Side-chain changes in a minibinder for a DUF2767 family protein

A lone histidine sits among the isoleucines and charged side chains of a largely helical surface on the target, a DUF2767 family protein from Morganellaceae. An 89-residue minibinder is varied against this protein in steps, each applied to the working design, the best variant so far. All structures and binding effects described here are predicted by computation, and none is measured in a laboratory.

Target sequence: MNIERDAIYESVCQVVGRSVMLLNEKGYRITHKNISAILEEQRVNEESKHMIAIYSIAIDLIDK

Starting binder: ETAEELFERVERLVARYNDAMRRLPASESDMKRILTILLESTLNAAQRVRDEIESAGGEDDAELIADLVDALRGKVRRAERSIDAALAN

1. The binder mutations I34→V and S41→A trim two side chains on helix 2. The starting design cannot be placed reliably on the target, so its contacts are unknown. Checked in silico, the pair looks like a downgrade and is dropped. The variant also lacks a dependable pose, leaving the loss unexplained.

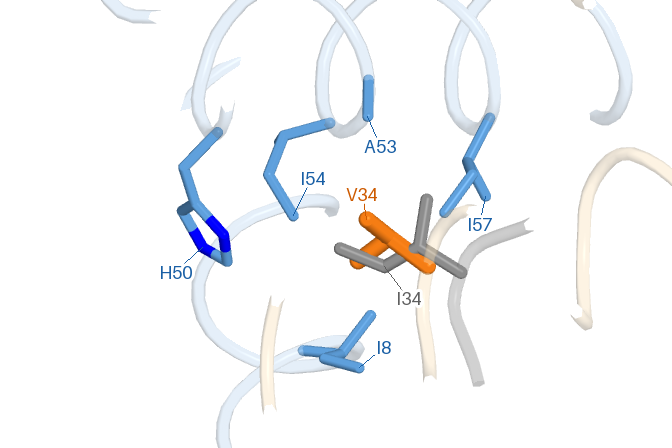
Binder mutation I34→V with target I8, H50, A53, I54 and I57, showing the old side chain in gray, the new in orange and the target's residues in blue. Only one of the repeated predictions is pictured each time, with dashes for its possible hydrogen bonds; the text follows the consensus of the predictions, so the two can differ.

2. I34→L reshapes a hydrophobic side chain on helix 2, and L38→R replaces another with a charge. Set against the working design, the variant is a weaker predicted binder. No contacts can be assigned, though losing nonpolar surface at position 38 may contribute.

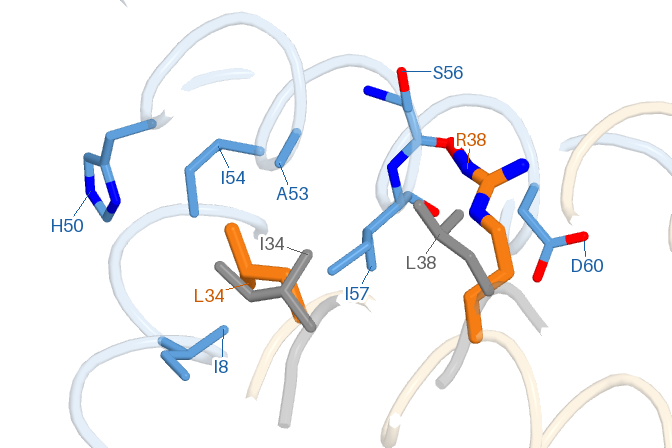
I34→L and L38→R with target I8, H50, A53, I57 and D60.

3. E28→Q neutralizes a loop residue, while M31→K adds a positive charge to helix 2. Together they are predicted to be detrimental to binding. The placement remains too uncertain to suggest a cause.

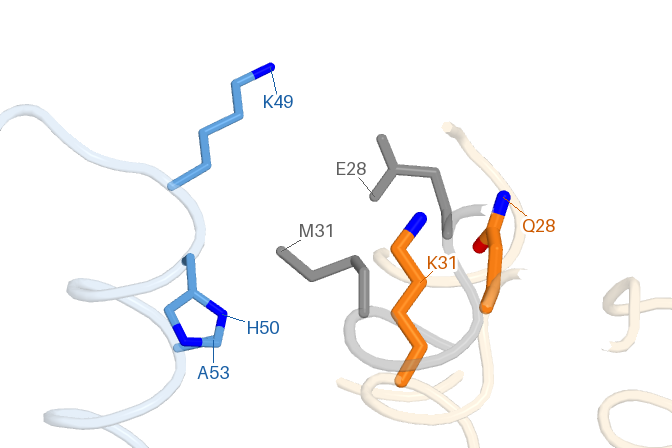
E28→Q and M31→K with target K49, H50 and A53.

4. M31→F and L38→A enlarge one side chain of helix 2 and shorten another. The modelled interface is less stable afterward. Without a reliable pose, crowding by phenylalanine cannot be distinguished from the loss of leucine.

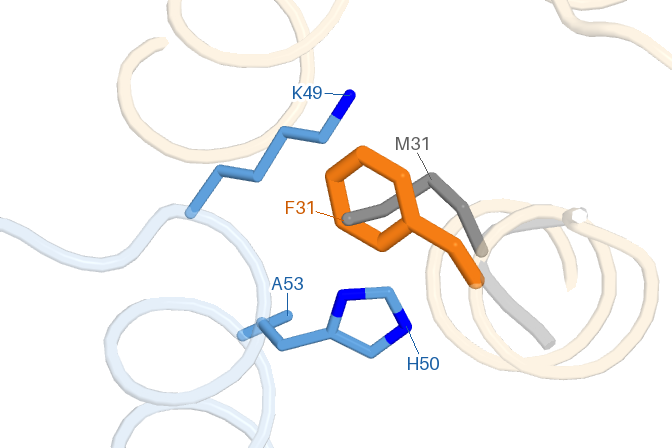
M31→F with target K49, H50 and A53.

5. D30→E lengthens an acidic side chain on helix 2, and L38→F introduces an aromatic ring. In silico this is probably a downgrade, with no dependable contacts to say why.

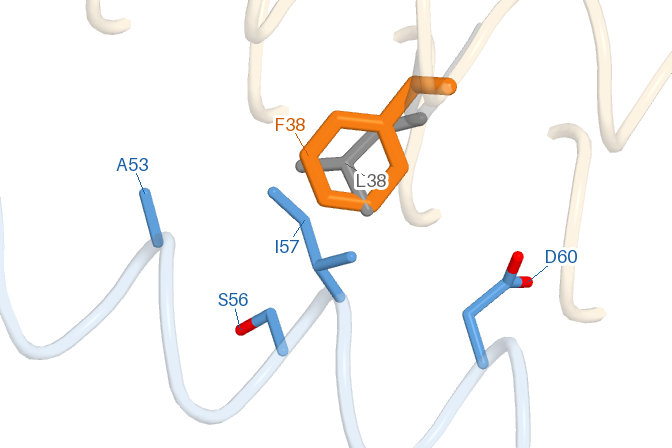
L38→F with target A53, S56, I57 and D60.

6. D30→T removes a negative charge, and M31→L exchanges its neighbor for another hydrophobic residue. The variant is computed to bind about as well as the working design and is not kept. Its position on the target is still unresolved.

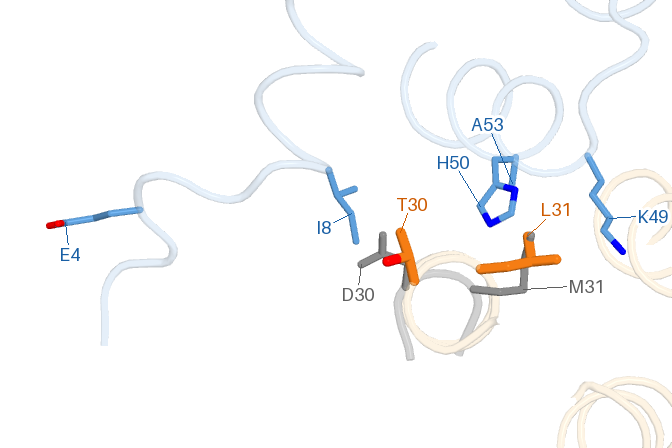
D30→T and M31→L with target E4, I8, K49, H50 and A53.

7. R33→P and R78→V remove arginines from helices 2 and 3. The pair is expected to be detrimental to binding. Proline may disturb the helix, but there are no reliable contacts to consult, and either mutation could be responsible.

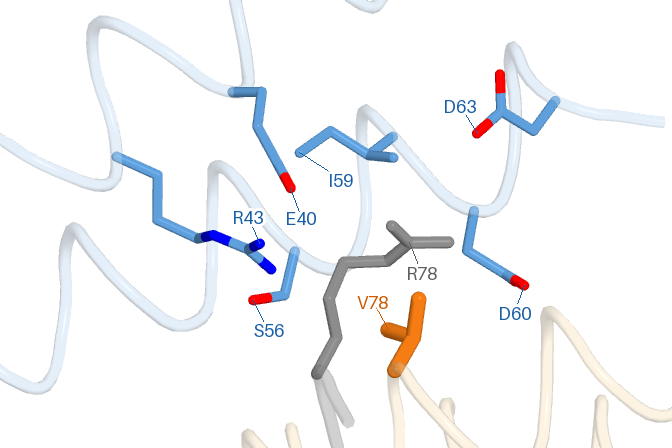
R78→V with target R43, S56, I59, D60 and D63.

8. D30→T on helix 2 is paired with K75→R on helix 3, where neither original residue has known partners. The predicted interface is far more stable, and the variant becomes the working design. A definite pose emerges: T30 rests against target I8 and H50, while R75 lies against target D60 and hydrogen bonds to the backbone of target D60 and D63. Threonine plausibly suits a partly nonpolar patch better than aspartate, and arginine offers more hydrogen bond donors than lysine. Step 6 hints that D30→T is insufficient, although neither mutation is tested alone.

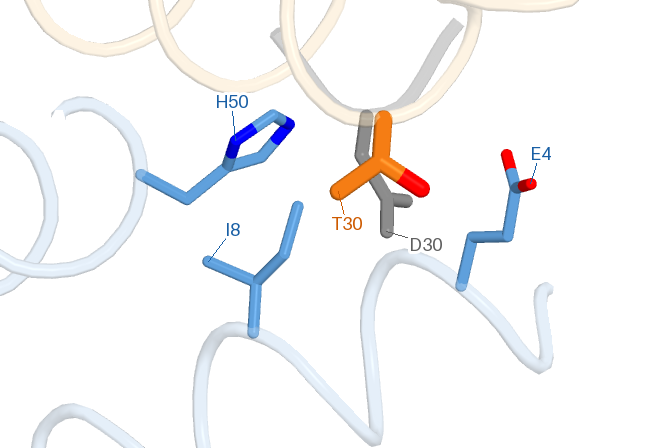
D30→T with target E4, I8 and H50.

9. R78→N and R81→Q place neutral amides on helix 3. R78 lies along target S56 and I59 and forms salt bridges with target D60 and D63, whereas R81 sits near the like charge of target R43. Checked in silico, this looks like a large downgrade. Both amides hydrogen bond to target R43, but the packing and salt bridges of position 78 disappear, and binder I37 loses touch with target I8. The new polar contacts, including some elsewhere, apparently cannot compensate.

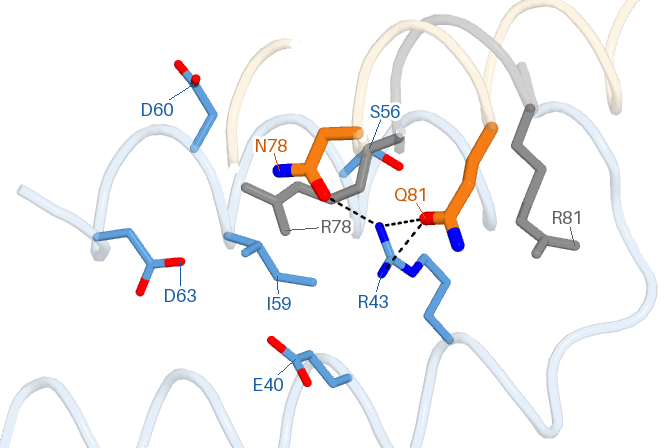
R78→N and R81→Q with target R43, S56, I59, D60 and D63.

10. T30→K and R33→L alter helix 2, where T30 touches target I8 and H50. R33 hydrogen bonds to target N2, pairs with target E4 and leans on target R5. The variant is a roughly equivalent predicted binder and is not retained. K30 still touches target H50 and makes a backbone hydrogen bond with target E4, while L33 meets target E4, R5 and I8. Added packing may offset the arginine's lost polar bonds.

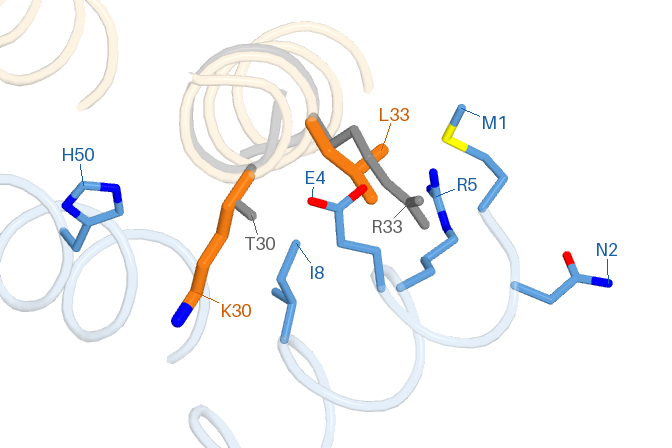
T30→K and R33→L with target N2, E4, R5, I8 and H50.

11. R75→G and R78→H replace the arginines that engage target D60 and D63. The combination is predicted to be severely detrimental, and the binder no longer has a dependable pose. Losing both long cationic side chains presumably releases this acidic patch, and glycine may also loosen helix 3.

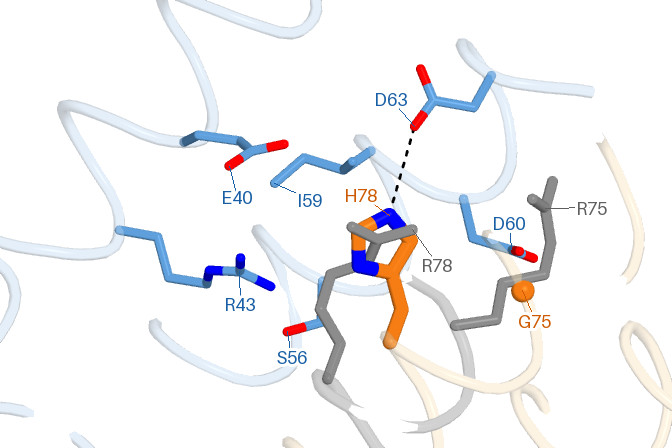
R75→G and R78→H with target S56, I59, D60 and D63.

12. T30→H replaces the threonine beside target I8 and H50, and R75→Y the arginine bonded to the backbone of target D60 and D63. The modelled interface is far less stable. H30 keeps the same neighbors, and Y75 holds target D60 but not D63. Hydrogen bonds from binder R33 to target N2 and from binder S41 to target D60 also vanish. The rings may fit awkwardly, but these modest changes only partly explain so large a loss.

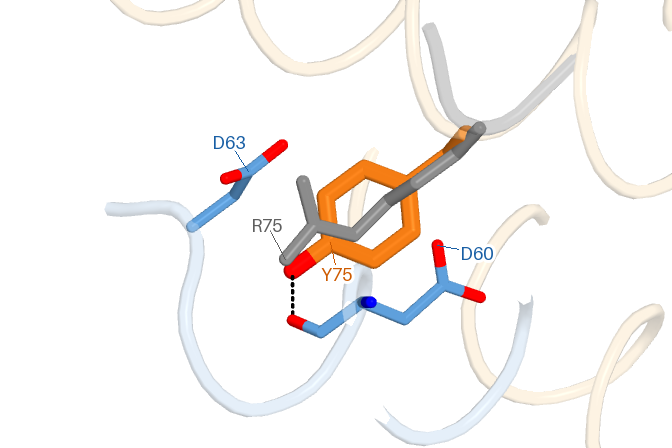
R75→Y with target D60 and D63.

13. A71→K and R81→E change helix 3, where A71 only grazes target K64 and R81 faces the positive target R43. In silico the pair looks like an upgrade, and it is carried forward. K71 reaches target D63 and hydrogen bonds to the backbone of target K64, while E81 forms a salt bridge with target R43. Binder R75 and R77 gain salt bridges to target D60 and E40, respectively, though R78 loses its bridge to target D63. Turning repulsion into attraction and extending the interface could both contribute.

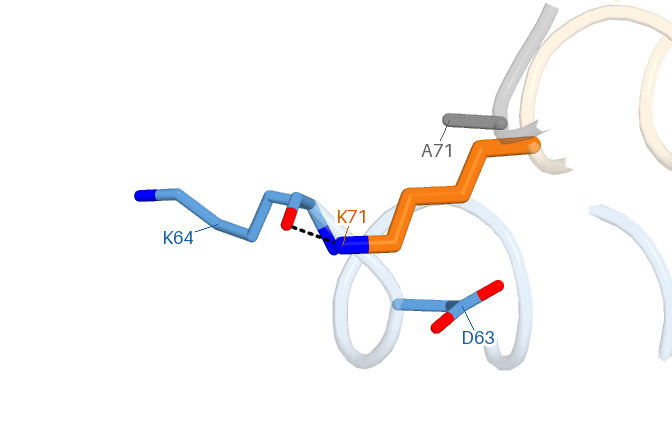
A71→K with target D63 and K64.

14. R33→L and I34→L put adjacent leucines on helix 2. At this stage R33 pairs with target D6 and touches target I8, and I34 contacts target I8 and A53. The variant is a stronger predicted binder and becomes the working design. L33 covers target E4, R5 and I8, while L34 nestles among target I8, H50, A53 and I54. Broader nonpolar packing is a plausible reason. Both mutations appear earlier without a gain, in steps 10 and 2, so their value may depend on the surrounding sequence.

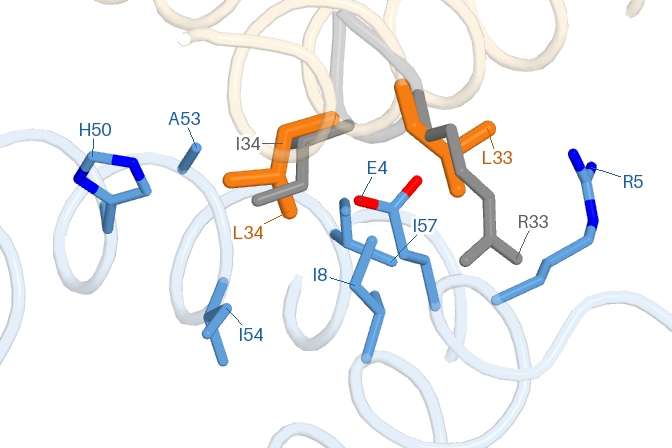
R33→L and I34→L with target E4, R5, I8, H50, A53 and I54.

15. R77→I and A86→L make helix 3 more hydrophobic. R77 forms a salt bridge with target E40, despite lying near target R43, and A86 scarcely reaches target K49. The pair is expected to be detrimental to binding. I77 finds no lasting partner and L86 remains marginal, suggesting that the salt bridge is surrendered for nothing.

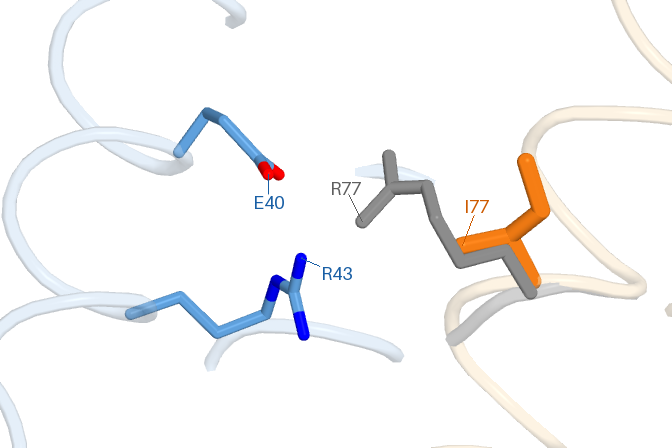
R77→I with target E40 and R43.

16. I37→L changes a residue resting on target R5, I8 and I57, and R75→H replaces one held to target D60 by a salt bridge and a backbone hydrogen bond. The computed interface is about as stable as before, so the working design stands. L37 retains target I8 and I57, while H75 simply rests against target D60. The polar bonds of R75 thus seem dispensable in this setting.

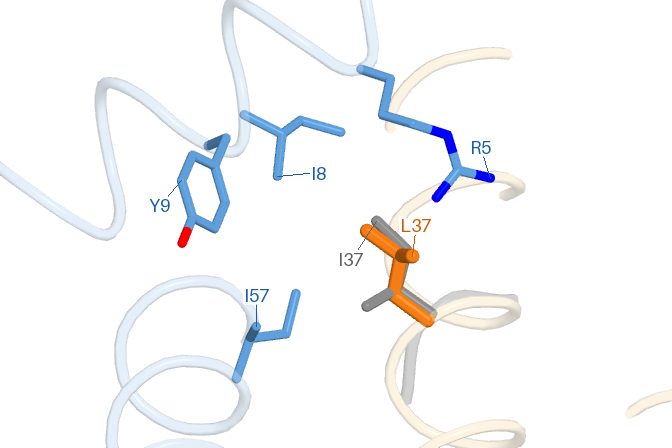
I37→L with target R5, I8, Y9 and I57.

17. R77→Y and R78→V replace the arginines paired with target E40 and D60, the second of which also stretches across target R43, S56 and I59. Checked in silico, this looks like a large downgrade. Y77 only brushes target R43, and V78 keeps just target S56. Lost charge pairing and the short reach of valine probably both matter.

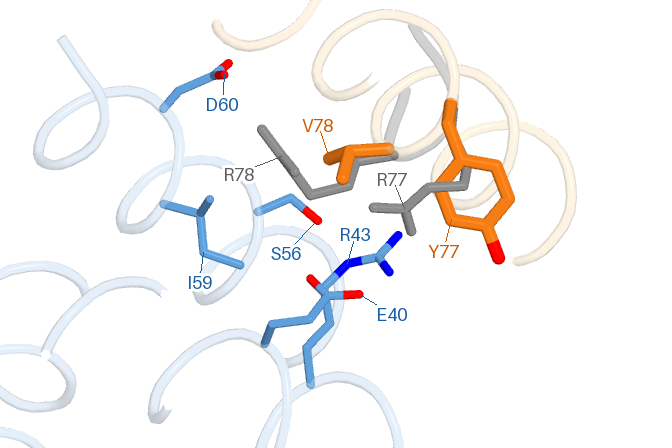
R77→Y and R78→V with target E40, R43, S56, I59 and D60.

18. K71→W and R75→H replace the lysine contacting target D63 and K64 and the arginine bonded to target D60. The variant is predicted to bind about equally well and is not adopted. W71 lies against target D63 and hydrogen bonds to its backbone, H75 stays on target D60, and binder E28 gains a salt bridge with target K49. These contacts may balance those lost.

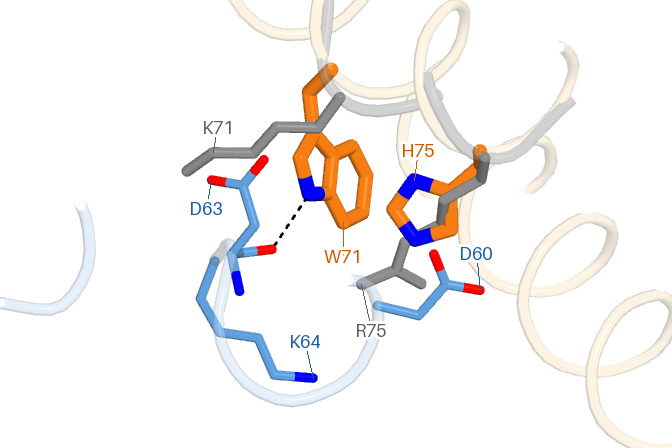
K71→W and R75→H with target D60, D63 and K64.

19. R77→D reverses the charge facing target E40, and R78→Y substitutes a ring for the arginine paired with target D60. The pair is computed to be detrimental to binding. D77 has no persistent contact, while Y78 preserves the packing across target R43, S56 and I59 and hydrogen bonds to target E40. Since that packing survives, the missing salt bridges are the likelier cause.

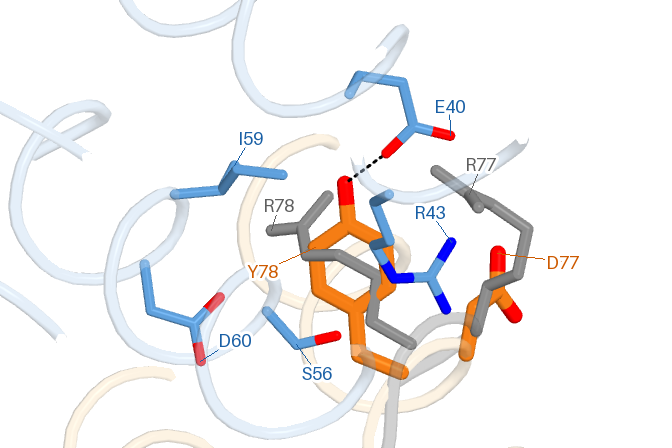
R77→D and R78→Y with target E40, R43, S56, I59 and D60.

The best design overall is that of step 14, which carries D30→T, R33→L, I34→L, A71→K, K75→R and R81→E. It has a confidently modelled interface and is predicted to bind far better than the start.

Final binder: ETAEELFERVERLVARYNDAMRRLPASESTMKLLLTILLESTLNAAQRVRDEIESAGGEDDAELIADLVDKLRGRVRRAEESIDAALAN

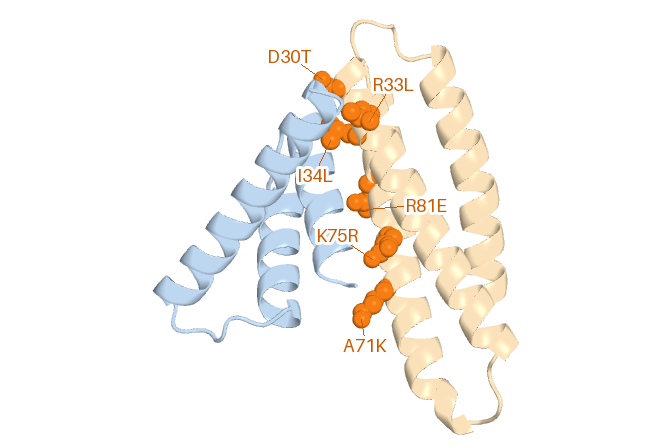
The final complex, with the target in pale blue, the binder in pale orange and side chains that differ from the start as orange spheres.

The predictions favor a binder that meets this target with one mainly nonpolar helix and one charged helix. On helix 2, aliphatic side chains at positions 33, 34, 37 and 38 cover the patch formed by target I8, A53, I54 and I57, while binder T30 and M31 settle against target H50. Polar residues line the edges, with binder S29 and T30 bonding to target E4, binder E40 to target R5, and binder S41 to target D60.

On helix 3, the predictions favor complementary charges: arginine at 77 for target E40, glutamate at 81 for target R43, and arginine at 78, long enough to cross target S56 and I59 and pair with target D60. Lysine at 71 and arginine at 75 hold the target's C-terminal end, although tryptophan and histidine, respectively, appear tolerated. What fares poorly in these computations is replacing R77 or R78, exchanging L38, combining H30 with Y75, or placing proline or glycine within the contact helices. Because every step changes two residues, these cautions apply more firmly to the pairs than to any single mutation.